Researcher: The target is a NUDIX hydrolase from Trueperaceae.

Target sequence: MSDEILFEGRVIRVAKRSGRWEVVFHAPAVCVLALRGERGREEVLLVEQLRPAVGQVTWELPAGLVDPGETPAAAARRELAEEVGLAGTLTQLAEVYSSPGFTDEKVTLFMATDLHTVARAGGDEGEEVAFAWRPLRETWARVAAGEVASSAPTLLGLTYALGRAGALAEPS

Starting minibinder sequence: SKNEEKELKARLAIVENALEANKADLARDDPSVSDEDKAELQKFIDKLEAKIEALYEKIRELRAQ

Structure prediction before any mutation:
Amino acid sequence: MSDEILFEGRVIRVAKRSGRWEVVFHAPAVCVLALRGERGREEVLLVEQLRPAVGQVTWELPAGLVDPGETPAAAARRELAEEVGLAGTLTQLAEVYSSPGFTDEKVTLFMATDLHTVARAGGDEGEEVAFAWRPLRETWARVAAGEVASSAPTLLGLTYALGRAGALAEPS
Amino acid sequence: SKNEEKELKARLAIVENALEANKADLARDDPSVSDEDKAELQKFIDKLEAKIEALYEKIRELRAQ
């Protein structure tokens, strides 16, 4: 297989592979399912942002790129601290390709628990980061119904959280 | 341009939505939340309010052109 580079940008590279396939190379990413609150009343931390690629405002889990030489767990910890000013215990839930039909982007989903506040770094230089805690069950329902635009990793994380909450509640 | 104004209004709505949610969070006044955590939340609220004011000003300036 051979790659002819068609475009090299700040975030992605685009190639024609073997004279045929359009492939987008993208750094690996992480996203973090941060949960708080009591059983049956859990809240999830979400970022609201305008996504130019889809022309819509989305609600998504906090996310970021894995820097060169950085592990996904380290990236998740760093992004949680930088974007939303939190630290906690991280558990890896999944590792998936976001859209393998055209990109090699891999996303690692973490759950963060035992949360505490840390000082937000200035990782928001000139960019607005609008985050809020949202009711888990209501948010999942809105995203699943298409009432709030979101991402596949976010819906996956919300579904994991909902399943965990149900399992914890059932034996009561 | 009209596209620029549309983008600014979308950003404004985003920040206003976050502000409402975070103000409601602070208003719960949960005794299990430390004074430091409440102070950090208040700082974030203040930042959101400042961003809203800046976005209103940018929209106002754009319309004046």

Modeller: All structures and effects on binding discussed here are computed predictions, not laboratory measurements.

Researcher: The first variant is Arg11Gln/Phe44Ile. Binder Arg11, on helix 1, grazes target Glu127, while Phe44, on helix 2, rests against target Arg120 and Phe131. How would you describe the impact on binding?

Modeller: Strongly negative, most likely. The prediction gives no reliable placement for the binder. Losing the aromatic ring is a plausible cause, but this pair cannot separate the two substitutions.

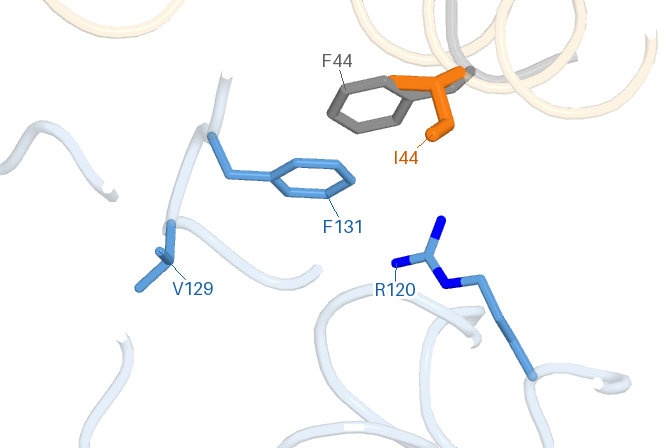
Phe44Ile near target Arg120, Val129 and Phe131, with the old side chain gray, the new one orange and target residues blue. Only one of the repeated predictions is pictured each time, with dashes for its possible hydrogen bonds; a bond that most other predictions lack is treated as absent in the text.

Researcher: In the starting design, binder Asn22 on helix 1 hydrogen-bonds to the backbone of target Phe131, which binder Phe44 also touches. Does Asn22Gln/Phe44His disrupt association?

Modeller: Yes, it is predicted to, severely, and no dependable complex emerges. Glutamine may be too long for that hydrogen bond, and histidine too small and polar for that packing.

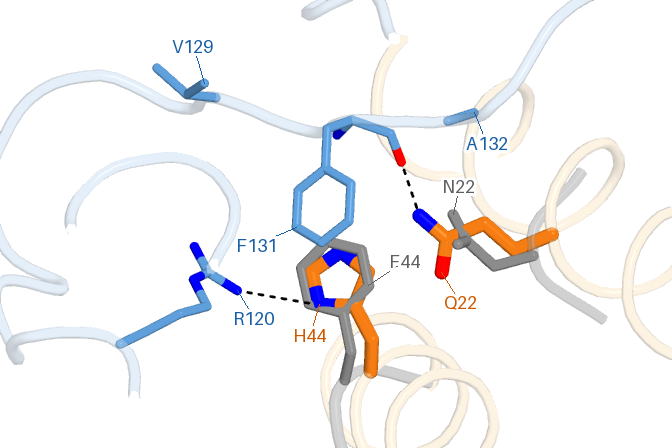
Asn22Gln/Phe44His beside target Arg120, Val129, Phe131 and Ala132.

Researcher: Would Phe44Ile alone, replacing the ring against target Arg120 and Phe131, bind weaker or stronger than the starting design?

Modeller: Much weaker, by the prediction, again with no settled position on the target. This substitution is enough to do the damage. A branched aliphatic side chain probably cannot replace the broad, flat face that a ring offers to arginine and phenylalanine.

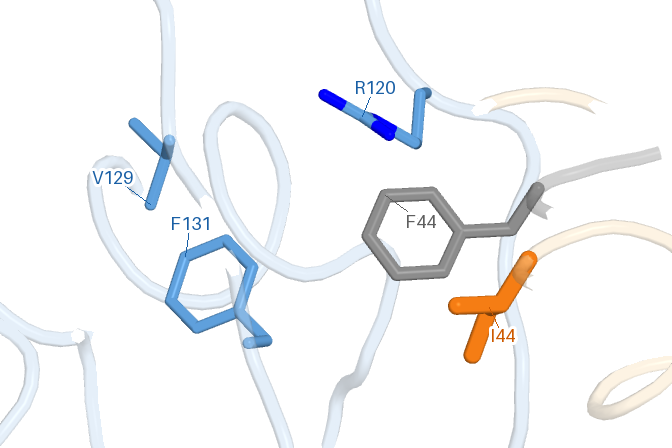
Phe44Ile with target Arg120, Val129 and Phe131.

Researcher: On helix 2, binder Lys51 brushes target Glu127 and Glu128, and binder Leu55 has no consistent partner. Tag Lys51Tyr/Leu55Gln as better, worse or tie.

Modeller: Worse, by a wide predicted margin, with no trustworthy bound arrangement. Removing a positive charge beside an acidic loop could matter, as could losing a leucine that may support the binder's fold. Such faint contacts do not explain so large a drop.

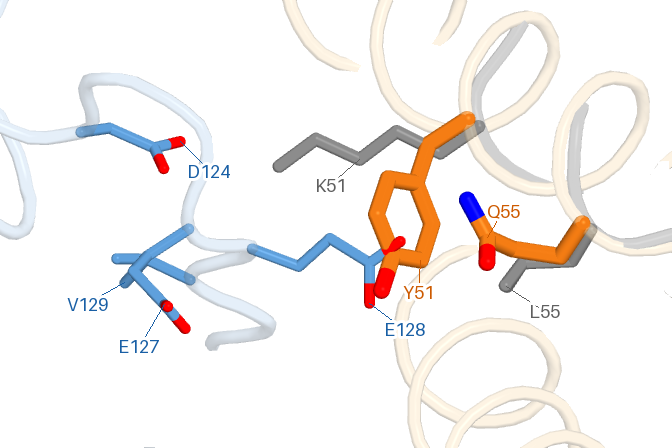
Lys51Tyr/Leu55Gln laid onto the earlier design's pose, near target Asp124, Glu127, Glu128 and Val129.

Researcher: Phe44Leu/Leu55Arg replaces the ring against target Arg120 and Phe131, along with that same unengaged leucine. What is its impact?

Modeller: Very negative, most likely, as the modelled binder finds no definite placement. Leucine keeps position 44 hydrophobic, which hints that this is insufficient, though Leu55Arg may share the blame. The starting design remains the incumbent.

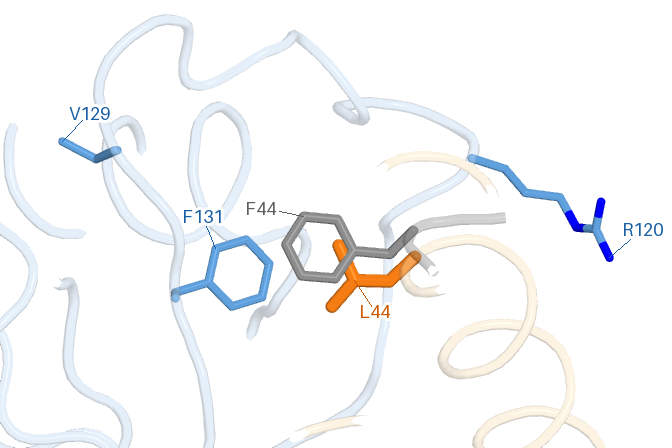
Phe44Leu with target Arg120, Val129 and Phe131.

Researcher: Phe44Tyr/Ala54Glu changes the same ring and a helix 2 alanine with no lasting target contact. Does it disrupt association?

Modeller: No, predicted association improves, and this becomes the incumbent. Binder Tyr44 still lies against target Arg120 and Phe131 and adds a hydrogen bond to the Phe131 backbone. Binder Glu54 stays unengaged. Keeping the six-membered ring while adding a hydroxyl is the likelier explanation, although neither substitution appears alone.

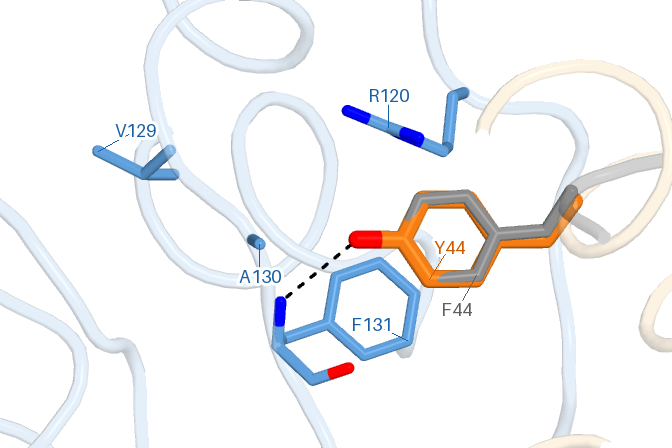
Phe44Tyr with target Arg120, Val129, Ala130 and Phe131.

Researcher: Binder Asn17, on helix 1, hydrogen-bonds to target Glu48. Would Asn17Ser bind weaker or stronger than the new incumbent?

Modeller: Probably neither; the predictions are roughly equal. Serine keeps the bond to target Glu48 and adds one to Arg134, but the extra contact brings no clear benefit, so the incumbent stays.

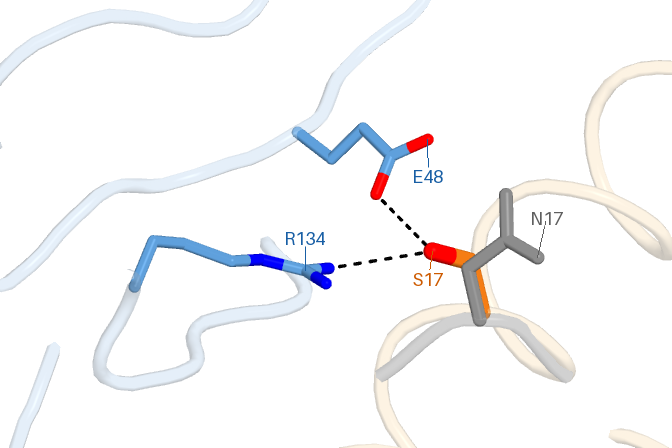
Asn17Ser beside target Glu48 and Arg134.

Researcher: Asn17Ser/Lys51Arg replaces that asparagine at target Glu48 together with the binder lysine, which just reaches target Glu127. Better, worse or tie?

Modeller: Better in the prediction, and both substitutions are carried forward. Binder Ser17 again bonds to target Glu48 and Arg134. Binder Arg51 lies against target Glu128 and forms a salt bridge with it, and binder Ile14 now touches that glutamate too. Since serine alone ties, arginine appears to make the difference, by itself or with serine, perhaps through its longer reach toward the acidic loop.

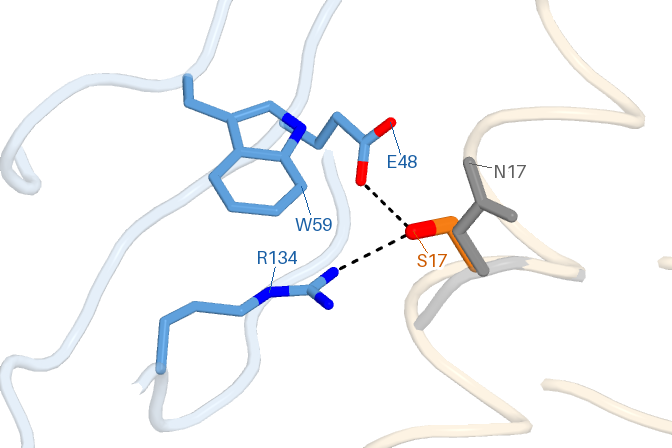
Asn17Ser with target Glu48, Trp59 and Arg134.

Researcher: On helix 2, binder Glu40 leans on target Thr117, and binder Lys47 sits near the similarly charged target Arg120. How does Glu40Met/Lys47Leu affect binding?

Modeller: Negatively, the prediction suggests. Methionine keeps the contact with target Thr117, and leucine only skims Arg120. Removing a repulsion ought to help, so the contacts do not explain the loss. The charged residues may simply suit these positions better than hydrophobic ones.

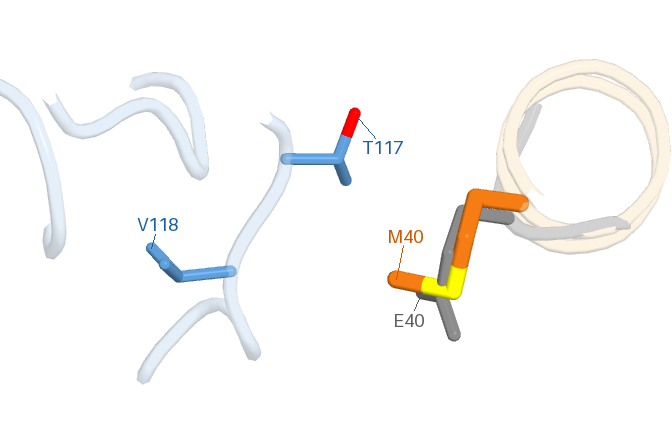
Glu40Met beside target Thr117 and Val118.

Researcher: Binder Leu41, also on helix 2, has no regular contact with the target in the incumbent. Does Leu41Gln disrupt association?

Modeller: No, association is expected to be essentially unaffected, and the incumbent stands. Glutamine does not engage the target either, which probably accounts for the tie. Elsewhere, binder Asp25 comes close to another negative charge, target Glu43.

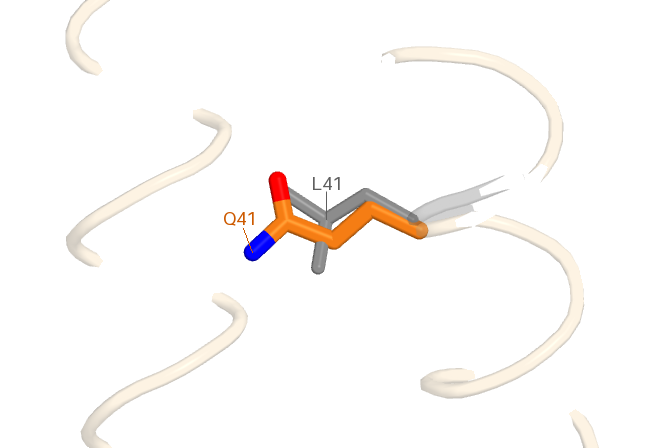
Leu41Gln, with no target residue near enough to be drawn.

Researcher: Binder Ala18, on helix 1, sits against target Ala130, and binder Leu55 now lightly touches target Glu128. Would Ala18Tyr/Leu55Asn bind weaker or stronger?

Modeller: Far weaker, according to the prediction, which yields no credible docking. Tyrosine may not fit where alanine meets the target strand. Asparagine is also a poor helix former, so either substitution could be responsible.

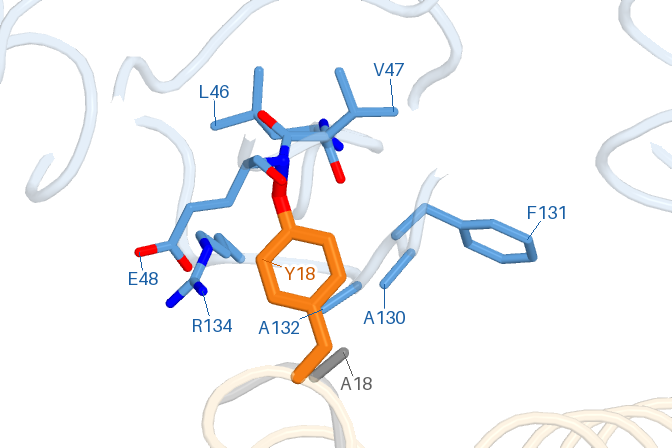
Ala18Tyr among target residues including Glu48, Ala130, Phe131, Ala132 and Arg134.

Researcher: Binder Asp25, on helix 1, forms a salt bridge with target Arg36, while binder Leu55 grazes target Glu128. Tag Asp25Val/Leu55Tyr as better, worse or tie.

Modeller: Worse, as modelled. Valine makes only glancing contact with target Arg36, Glu43 and Trp133, while tyrosine hydrogen-bonds to the backbone of target Glu127. Along helix 1, binder Arg11 and Asn22 gain contacts, but Ile14 and Val15 lose packing. Valine's inability to bond with its charged neighbours may contribute, though the tyrosine's role is unresolved.

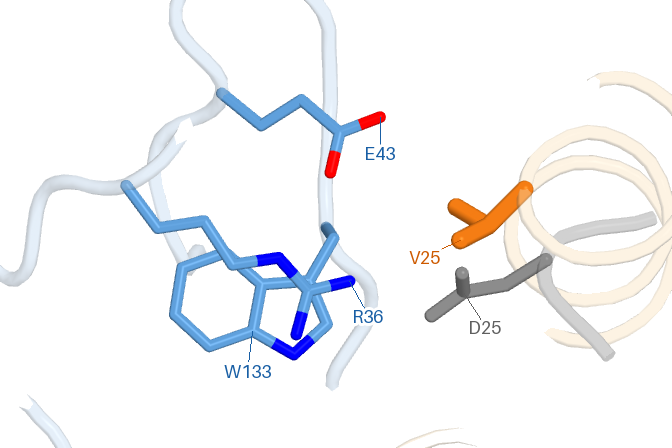
Asp25Val with target Arg36, Glu43 and Trp133.

Researcher: How would you describe the impact of Asp25Ser, which replaces the same salt-bridge partner of target Arg36?

Modeller: Positive, most likely, and on that prediction it becomes the incumbent. Serine hydrogen-bonds to both target Arg36 and Glu43. A neutral hydroxyl can plausibly serve both charges, whereas aspartate attracts one and repels the other. Elsewhere, binder Arg11 gains a salt bridge to target Glu128, and target Arg134 gains a backbone hydrogen bond from binder Ser17 and packing from Ala21. Binder Ile14 loses touch with target Leu50, as does binder Ala18 with target Ala130.

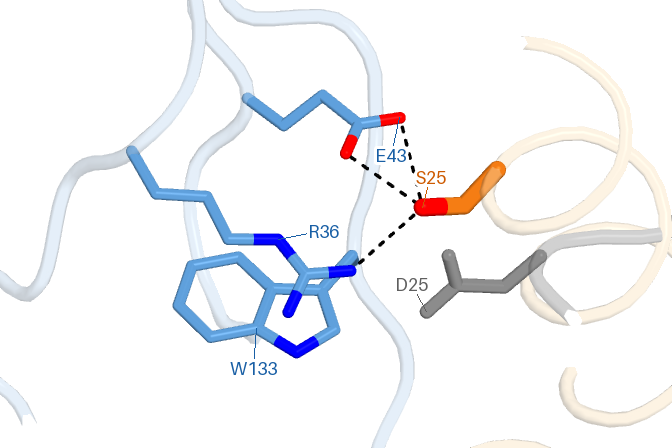
Asp25Ser with target Arg36, Glu43 and Trp133.

Researcher: Binder Ala21, on helix 1, now nestles against target Arg134. Does Ala21Ile disrupt association?

Modeller: Yes, the predicted disruption is large. Isoleucine touches target Ala132 as well as Arg134, but binder Ser17 loses its backbone bond to that arginine, and binder Arg28 no longer rests on target Glu43. The extra bulk probably keeps the helix from seating closely against the strand.

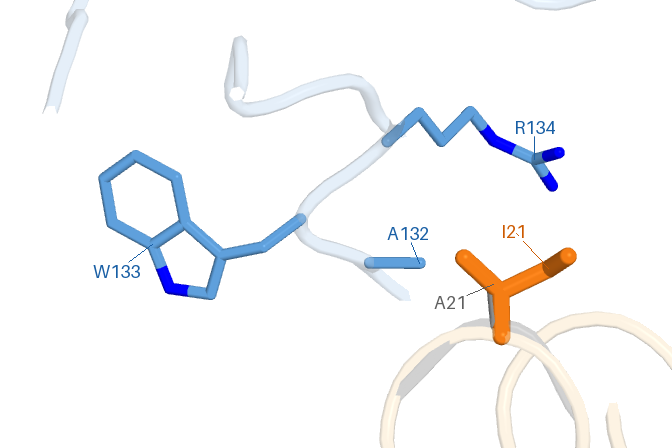
Ala21Ile beside target Ala132, Trp133 and Arg134.

Researcher: Binder Lys47 still lies near the positive charge of target Arg120. Would Lys47Arg bind weaker or stronger than the incumbent?

Modeller: Probably neither; computed binding is about equal, so lysine stays. Arginine leaves the same charge beside target Arg120, which presumably changes little.

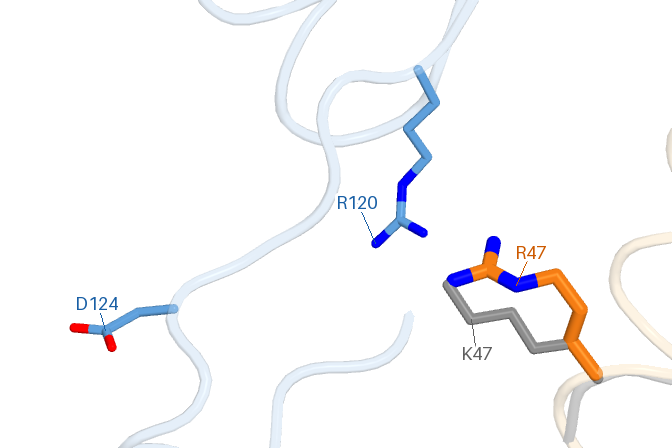
Lys47Arg near target Arg120 and Asp124.

Researcher: Binder Arg11 hydrogen-bonds to the backbone of target Gly126 and lies along Glu128 in a salt bridge. Binder Asp37, on helix 2, hydrogen-bonds to target Thr117. Is Arg11Met/Asp37Met better, worse or a tie?

Modeller: A predicted tie, so neither is kept. Binder Met11 retains packing with target Glu128, and binder Met37 meets target Leu115. The old polar bonds disappear, as do binder Ile14's contact with target Glu128 and binder Ser17's backbone bond to target Arg134. Nonpolar packing may offset those losses.

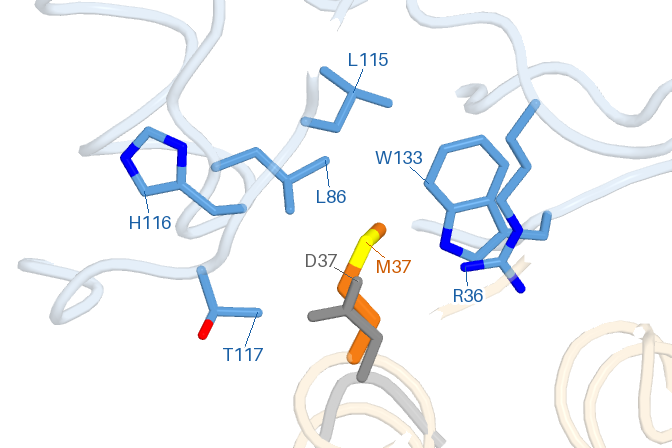
Asp37Met among target residues including Arg36, Leu115, Thr117 and Trp133.

Researcher: Binder Ile14, on helix 1, fits against target Glu48, Gln49, Val57 and Glu128, and binder Asp37 bonds to target Thr117. What is the impact of Ile14Asp/Asp37Gln?

Modeller: Strongly negative in the prediction, with no convincing complex. Aspartate would remove hydrophobic packing and put a negative charge near the target's glutamates. That makes it the likelier cause, but it is not separated from Asp37Gln.

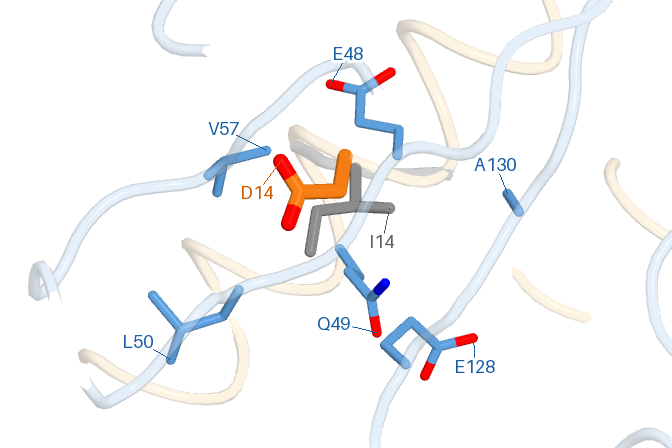
Ile14Asp laid onto the earlier design's pose, near target Glu48, Gln49, Leu50, Val57, Glu128 and Ala130.

Researcher: Asp30, in the binder's loop, hydrogen-bonds to the backbone of target Glu38 while sitting near its negative charge. Binder Leu41 now rests on target Trp133. Does Asp30Gln/Leu41Lys disrupt association?

Modeller: Yes, modelled association suffers badly. Glutamine hydrogen-bonds to target Arg41, while lysine brings a positive charge close to target Arg36. Binder Ser25 loses its bond to that same Arg36, and binder Ser17 and Asn22 lose backbone-mediated bonds to target Arg134 and Trp133, respectively. Repulsion from the lysine may unsettle this network, though the loop substitution could contribute.

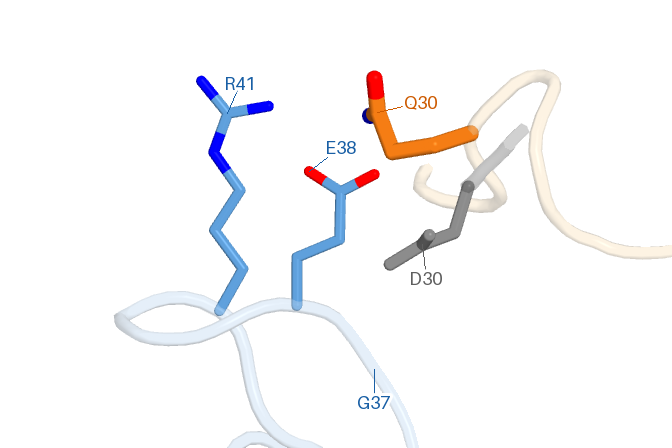
Asp30Gln beside target Gly37, Glu38 and Arg41.

Researcher: Binder Asn22 hydrogen-bonds to the backbone of target Phe131 and Trp133 and touches Ala132. Would Asn22Ala bind weaker or stronger?

Modeller: Much weaker is the prediction, and the binder has no reliable placement. Alanine favors helices but has no amide, so the likely cause is the loss of the bonds that align helix 1 with the target strand.

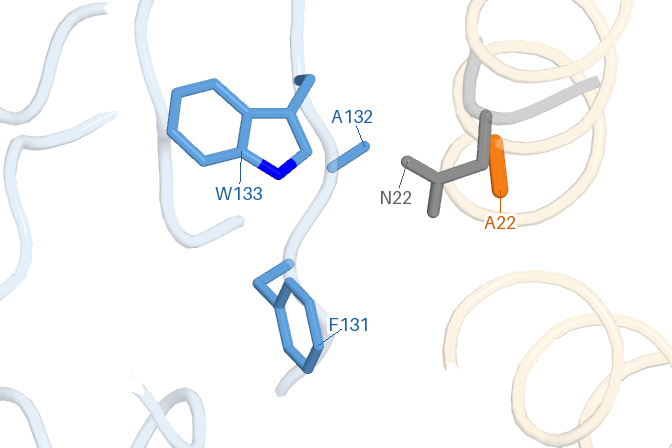
Asn22Ala with target Phe131, Ala132 and Trp133.

Researcher: Which design is best overall?

Modeller: The incumbent carrying Asn17Ser/Asp25Ser/Phe44Tyr/Lys51Arg/Ala54Glu. It is predicted to bind far better than the starting design, and its interface is modelled with confidence.

Final sequence: SKNEEKELKARLAIVESALEANKASLARDDPSVSDEDKAELQKYIDKLEARIEELYEKIRELRAQ

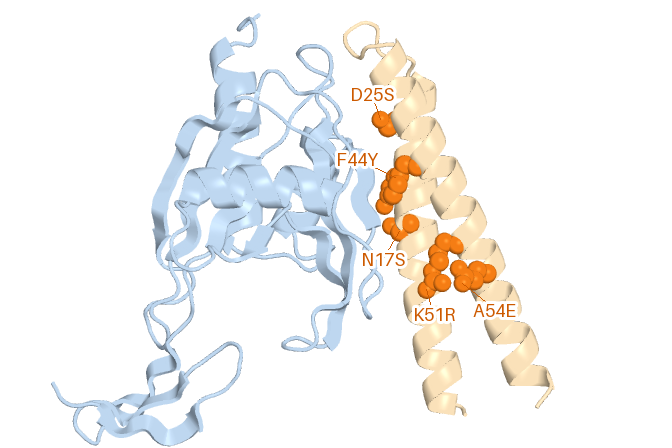
The whole final complex, with the target pale blue, the binder pale orange and side chains that differ from the start as orange spheres.

Researcher: What does this target want from a binder?

Modeller: The predictions favor a close fit along the target strand from Ala130 to Arg134. On the binder, that means asparagine at 22 to bond with the strand's backbone, a small residue at 21, and phenylalanine or tyrosine at 44 against target Phe131. Single substitutions show that each of these positions matters. Paired substitutions suggest, less firmly, a preference for tyrosine at 44, a hydrophobic residue at 14 and a small one at 18.

Around that core, they favor serine at binder position 25, between target Arg36 and Glu43, and arginine at 51 facing target Glu128, with serine at 17 alongside. Binder positions 11 and 37 tolerate methionine together, and 47 accepts either lysine or arginine.

The predictions argue most clearly against bulk at 21, removing the amide at 22 and trading the ring at 44 for an aliphatic chain. With less certainty, they also disfavor a negative charge at 14, a positive charge at 41, valine at 25, and making 40 and 47 hydrophobic together.